The starting design was an 87-residue helical minibinder that lay with its second and third helices against a largely helical face of its target, the putative pterin-4-alpha-carbinolamine dehydratase of Legionella pneumophila. Every structure and effect described here was predicted, and none was measured.

Target sequence: MTSDLSSKHCESCEGIGAALNSEQIKNLLPQLNTKWEVTEDNRIIKRAFSFKNFYETMAFVNAIAWIANIENHHPDLEVGYNYCRVHFMTHALNGLTHNDFICAAKIDKLLVD

Starting design: SQREKIKKILEEGRKIIDELAEEEKEIFDGDPKLKGEFIILQNNLVILEAMFKNGMDENSKFTKKIIKVLQEMLESLIEKVEAKKNQ

Here is the predicted structure of the unmutated complex.
């Protein structure tokens, strides 16, 4: 089963008027895996992922790269030998948009049955 | 066996990717976004081949999901290349 967010596609930043406010974020965050966190300034959502080894880590990173390229919306990543920390932000608006949540939901789908 | 199933998927994926790289070079050179998708697909196969050679856990849910991602990348890219050829 896919979530409603993971079935959507990111929009270009030119069509987005403003970053999400705190009420919008409150309504969207529960639609993601509970391990996603919003920073105190409401500008970034982030989640850390752990793996058995470097090969699994890089397979996951490459799957993220595919999603990001398809959606034309890219995360910042910190990658180690058995972990990947994913951060989403819409830099053009210095905050969060639906695109950040859509991409996060697609990443969640990579790891669920 | 699951190992033989995965081996066949990777071998078929390698054949398809190598054929795309040779036969559709002009489409990729003319479409930077599509070329980027192809590069990501090529990298995914390299990573999965390395996993296969270095002790892949063929029965884990993670392995099954990542193999499915390879297959989805292949299908998506083939559809996009065929659409470009029909324009």
């Amino acid at each position: 089963m896919t979530s409603d967010l993971s079935s959507k596609h990111c929009e270009s930043c030119e069509g987005i008027g403003a970053a999400l406010n705190s009420e919008q974020i409150k309504n969207l965050l529960p639609q993601l895996n509970t391990k996603w966190e919003v920073t105190e300034d409401n500008r970034i959502i982030k989640r850390a992922f752990s793996f058995k080894n470097f090969y699994e880590t890089m397979a996951f990173v490459n799957a993220i790269a595919w999603i990001a390229n398809i959606e034309n919306h890219h995360p910042d990543l910190e990658v180690g030998y058995n972990y990947c920390r994913v951060h989403f932000m819409t830099h053009a608006l210095n905050g969060l948009t639906h695109n950040d949540f859509i991409c996060a939901a697609k990443i969640d789908k990579l790891l669920v049955d | 066996s699951q190992r033989e199933k995965i081996k066949k998927i990777l071998e078929e994926g390698r054949k398809i990717i190598d054929e795309l790289a040779e036969e559709e070079k002009e489409i990729f050179d003319g479409d930077p976004k599509l070329k980027g998708e192809f590069i990501i697909l090529q990298n995914n196969l390299v990573i999965l081949e390395a996993m296969f050679k270095n002790g892949m856990d063929e029965n884990s849910k993670f392995t099954k999901k990542i193999i499915k991602v390879l297959q989805e990348m292949l299908e998506s890219l083939i559809e996009k290349v065929e659409a470009k050829k029909n324009q």

Binder helix 2 ran from target N69 and I70, past W66, N62 and A59, to Y55. Helix 3 set F62 among target F51, E56, A59 and L111, and M73 against target W66. Salt bridges joined binder D57 to target K52 and binder K61 to target D113. This was the first baseline, meaning the best design so far, on which each new design was built and against which it was judged.

## Design 1: N43S, F62N, K65V

Binder N43 had grazed target N62, F62 had occupied the patch around target F51, and K65 had hydrogen-bonded to the backbone of target V112. The model estimated that the edits diminished binding, and they were dropped. No reliable pose emerged; lost phenylalanine packing was one possible cause.

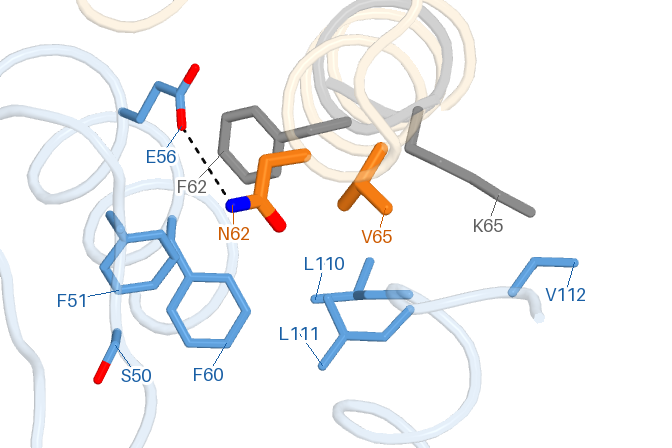
F62N and K65V near target F51, E56, L111 and V112, with old side chains gray, new ones orange and target residues blue. Only one of the repeated predictions is pictured each time, with dashes for its possible hydrogen bonds; the text follows the consensus of the predictions, so the two can differ.

## Design 2: K53E, V69I

Binder K53 on helix 2 had no lasting target contact, while V69 on helix 3 just reached target A63, W66 and L110. With these edits, the binder was predicted to bind slightly better, and it became the baseline. I69 packed against target L110, and binder S76 and L77 met target W66. The extra carbon may have filled a small hydrophobic gap, although K53E could also have contributed.

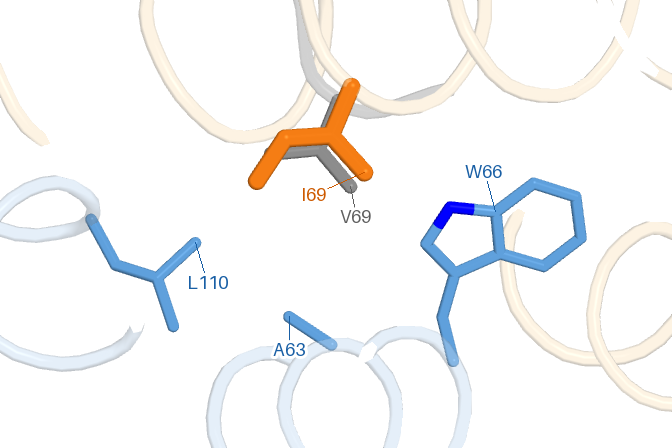
V69I with target A63, W66 and L110.

## Design 3: E37V, N43Q, I47K

Along binder helix 2, E37 had rested on target W66 and I70, N43 had brushed target N62, and I47 had covered target M58, A59 and N62. Against the baseline, the trio lost heavily on predicted binding and was discarded. The pose was uncertain. Putting a charge against a largely nonpolar surface seemed costly, but I47K was not tested alone.

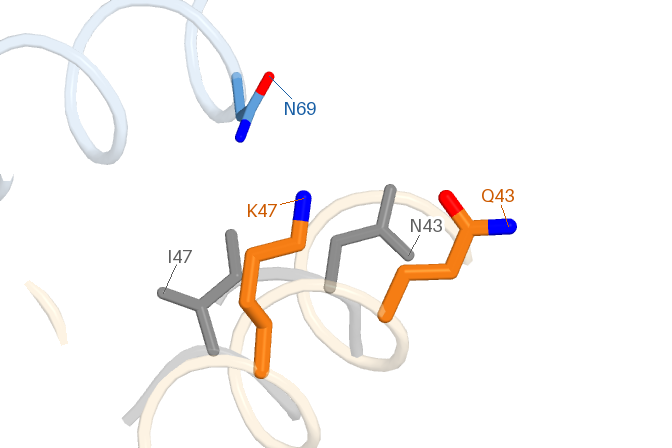
I47K and N43Q with target N69, the old binder superimposed on the new pose.

## Design 4: K65R

K65 on binder helix 3 had donated a hydrogen bond to the backbone of target V112. The model estimated essentially unchanged binding, so lysine stayed. Arginine instead lay against target L110 and bonded to its backbone, apparently an even exchange.

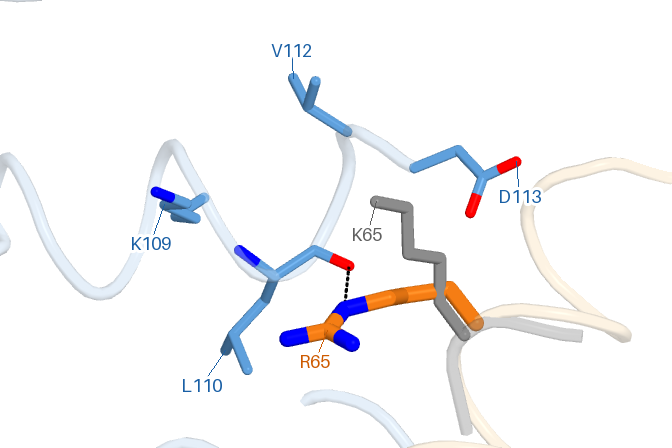
K65R with target K109, L110, V112 and D113.

## Design 5: F62K

The ring of binder F62 had nestled among target F51, E56, A59, F60 and L111. With lysine there, the binder was expected to bind worse, and F62 remained. No dependable pose was obtained. Lysine presumably surrendered the ring's packing without finding polar contacts good enough to compensate.

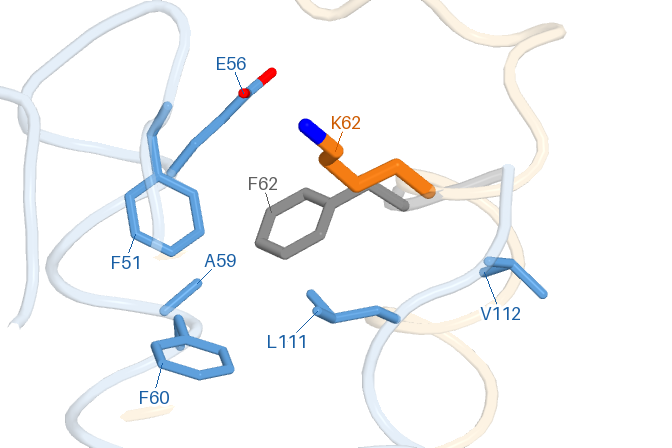
F62K with target F51, E56, A59, F60 and L111.

## Design 6: N54F

Binder N54, in the loop after helix 2, had leaned on target Y55. The edit lost to the baseline on computed binding and was set aside. Phenylalanine still met Y55, but far away binder S76 and L77 left target W66 while binder K33 gained contacts with target N69 and I70. The larger side chain may have tilted the binder unfavorably.

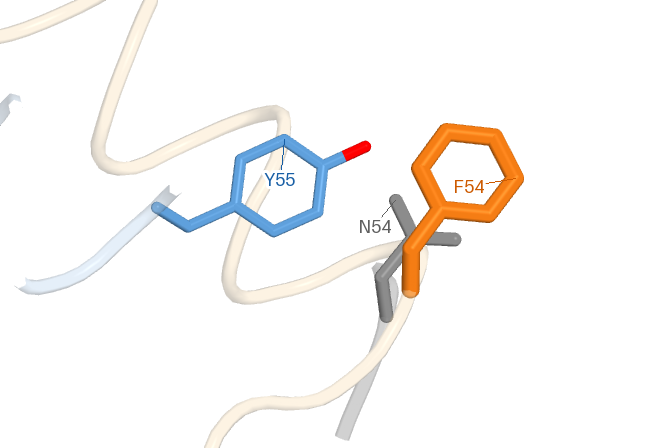
N54F with target Y55.

## Design 7: E37L, M51W, M73V

Binder E37 had touched target W66 and I70, binder M51 target Y55, and binder M73 target W66. The model estimated little net change in binding, and the baseline stood. L37 added target N69, W51 added target E56 and A59, and V73 kept W66, while binder I47 and F62 lost some packing. Gains from the new hydrophobic groups may have been offset by those losses or by the shorter valine.

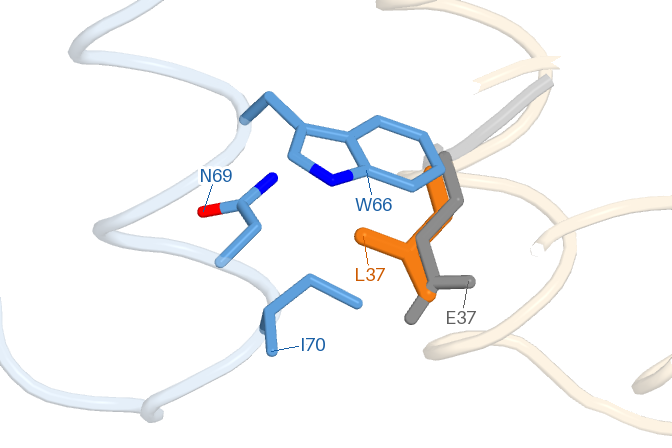
E37L with target W66, N69 and I70.

## Design 8: M51N, F62H, M73W

Binder M51, F62 and M73 had covered target Y55, the F51 patch and W66, respectively. With all three replaced, the binder was predicted to bind far worse, and the edits were rejected. It could not be placed reliably. Making two hydrophobic contacts polar while enlarging a third plausibly disturbed both ends of the interface.

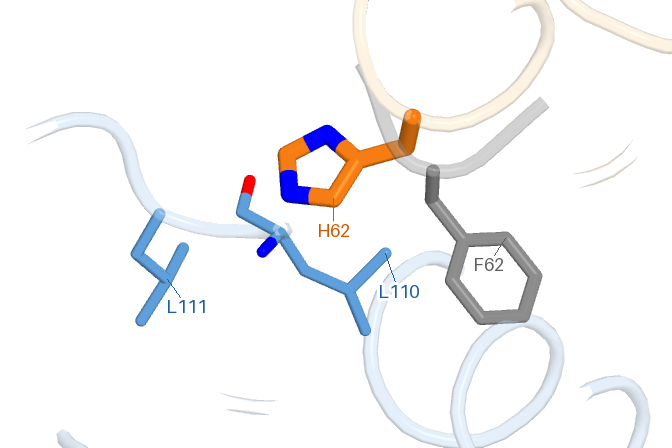
F62H with target L110 and L111, the old binder superimposed on the new pose.

## Design 9: N43E, N54M, F62N

Binder N43 had skimmed target N62, N54 had met target Y55, and F62 had filled the target's F51 patch. This design fell far behind the baseline in predicted binding and was dropped. Its pose was unresolved. It shared F62N with design 1, casting suspicion on that short polar side chain without isolating it.

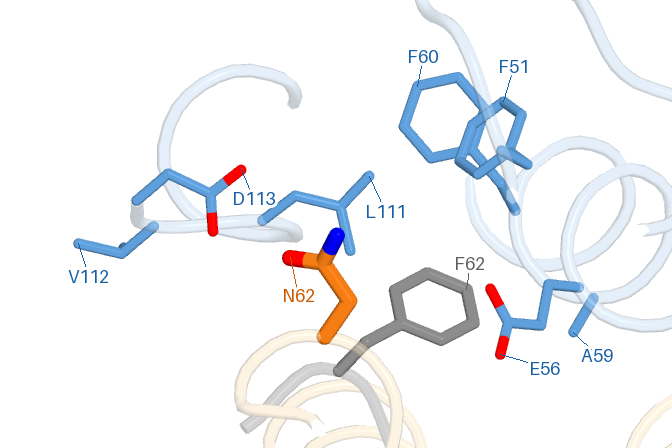
F62N with target F51, E56, A59, F60 and L111.

## Design 10: Q42R, A50E, I69V

On binder helix 2, Q42 had no regular partner and A50 sat against target Y55; binder I69 touched target L110. The model estimated sharply diminished binding, and none of the edits was kept. Without a trustworthy pose the cause stayed open, though a charged glutamate might have fitted poorly where alanine had sufficed.

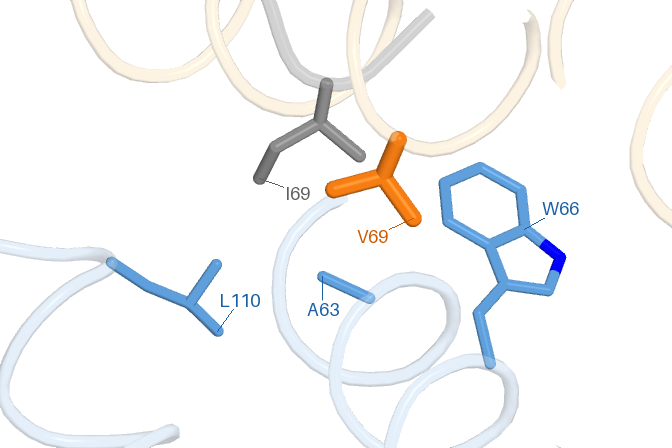
I69V with target A63, W66 and L110.

## Design 11: E22K, E37L, M51W

E22 on binder helix 1 had no persistent target contact, E37 had lain on target W66 and I70, and M51 on target Y55. With these edits, the binder was predicted to bind far better, and it became the baseline. L37 spanned target W66, N69 and I70, and W51 covered target Y55 and E56, although some contacts with target N62 and A59 loosened.

Leucine probably suited its mostly nonpolar neighbors better than a carboxylate, and tryptophan offered a broad face for packing. Design 7 had carried both edits without a net gain, so keeping M73, adding E22K or both evidently mattered.

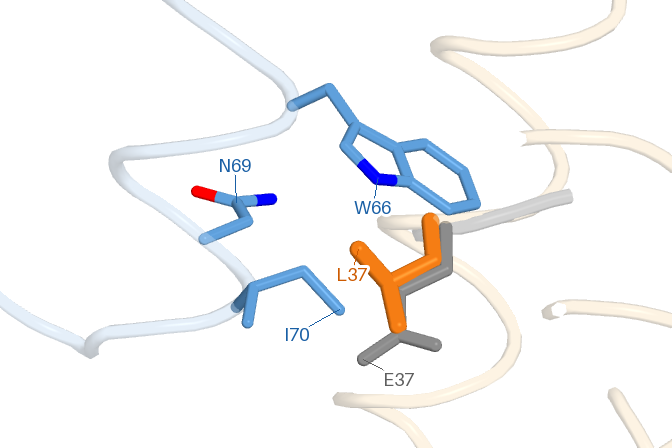
E37L with target W66, N69 and I70.

## Design 12: N44Q

N44, midway along binder helix 2, had rested against target N62. The edit beat the baseline on predicted binding and was carried forward. Glutamine hydrogen-bonded to target N62 and to the backbone of target A59, against which it also packed. One more methylene apparently let the same amide reach both partners.

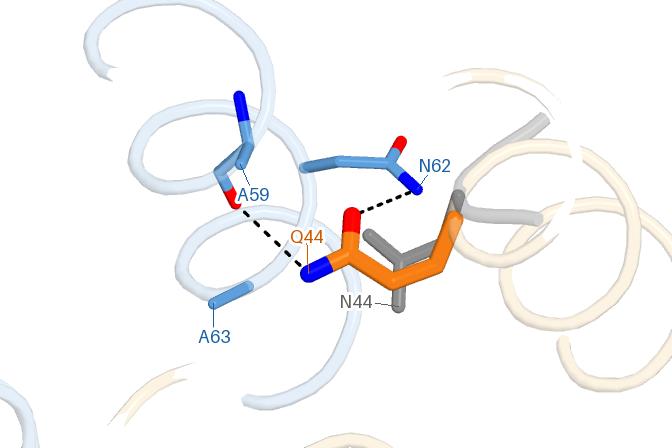
N44Q with target A59, N62 and A63.

## Design 13: F62R

In this baseline, binder F62 contacted target F51, E56 and L111. The model estimated about the same binding with arginine, and phenylalanine was retained. R62 formed a salt bridge with target E56 and a hydrogen bond to the backbone of target S50. These seemingly repaid the lost packing, as lysine had failed to do on an earlier baseline.

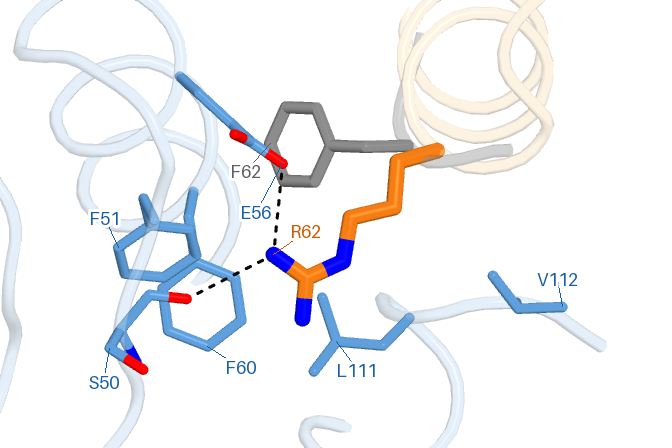
F62R with target S50, F51, E56 and L111.

## Design 14: E24Y, I40V

Binder E24 on helix 1 had no stable target contact; I40 had packed against target A65, W66 and N69, its backbone bonded to target N62. With both edits, the binder was expected to bind about equally well, and neither was adopted. V40 lost N69 but kept the rest, suggesting that a smaller branched side chain was enough.

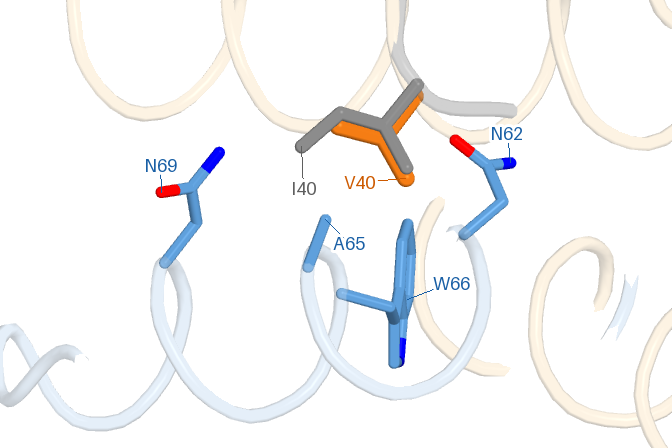
I40V with target N62, A65, W66 and N69.

## Design 15: I47T, K65R, S76N

Binder I47 had covered target M58, A59 and N62, K65 had engaged target L110 and V112, and S76 had scarcely reached target W66. The design roughly tied with the baseline on computed binding and was not kept. T47 held M58 and A59 and hydrogen-bonded to N62, R65 bonded to the backbone of target K109 and L110, and N76 lay against W66. The new contacts appeared to balance the old.

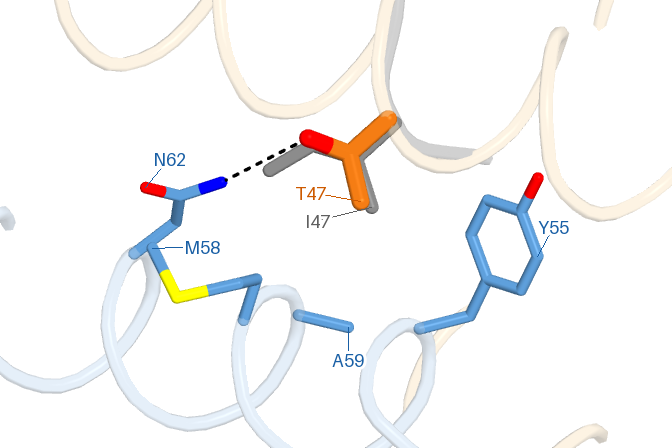
I47T with target Y55, M58, A59 and N62.

## Design 16: F52L

F52, late in binder helix 2, had made no sustained contact with the target. The model estimated no real change in binding, and F52 stayed. Leucine was equally uninvolved, which probably explained the tie, although binder N54 gained a hydrogen bond to target Y55.

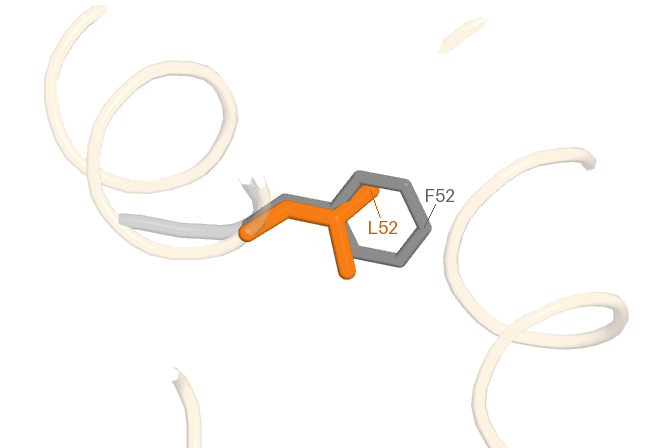
F52L, with no target residue near enough to be drawn.

## Design 17: I39E, L48H, I69V

Binder I39 had lacked a regular target partner, L48 had grazed target A59, and I69 had touched target L110. With these edits, the binder was predicted to bind much as before, and the baseline held. E39 and H48 remained peripheral and V69 still reached L110, suggesting that isoleucine offered only a small advantage there.

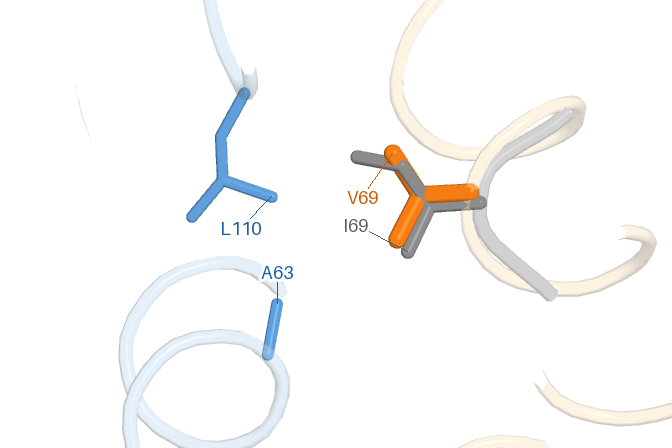
I69V with target A63 and L110.

## What the predictions favored

Design 12 ranked highest, with predicted binding far better than the start and a confidently modelled interface. It carried E22K, E37L, N44Q, M51W, K53E and V69I.

Final design: SQREKIKKILEEGRKIIDELAKEEKEIFDGDPKLKGLFIILQNQLVILEAWFENGMDENSKFTKKIIKILQEMLESLIEKVEAKKNQ

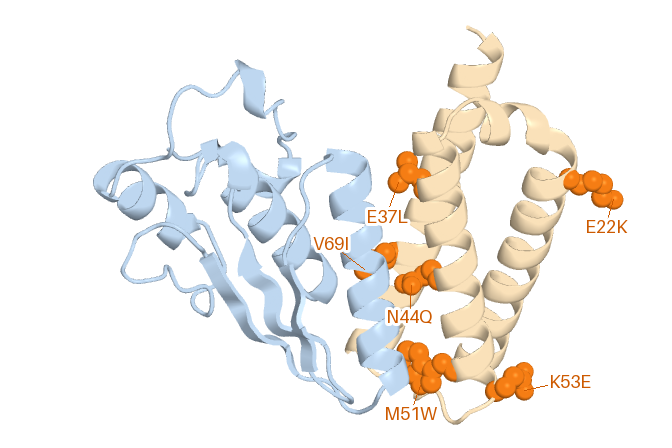
The final complex, with the target pale blue, the binder pale orange and side chains that differ from the start as orange spheres.

The predictions favored hydrophobic cover at both ends of the site. Binder L37, I40, M73 and L77 gathered around target W66, while binder W51 lay over target Y55 and E56; L37 and W51 were only ever tested together. Between these ends, glutamine at binder position 44 had the reach to bond with target A59 and N62. Binder position 62 called for phenylalanine's packing or arginine's polar contacts, position 65 for a long basic side chain reaching the target backbone, and position 69 for a branched hydrophobe against target L110.

The predictions argued against lysine at binder position 62 and phenylalanine at 54, each tested alone. Asparagine or histidine at 62, asparagine at 51, and a charge at 47 or 50 also looked best avoided, though that evidence came only from combined edits.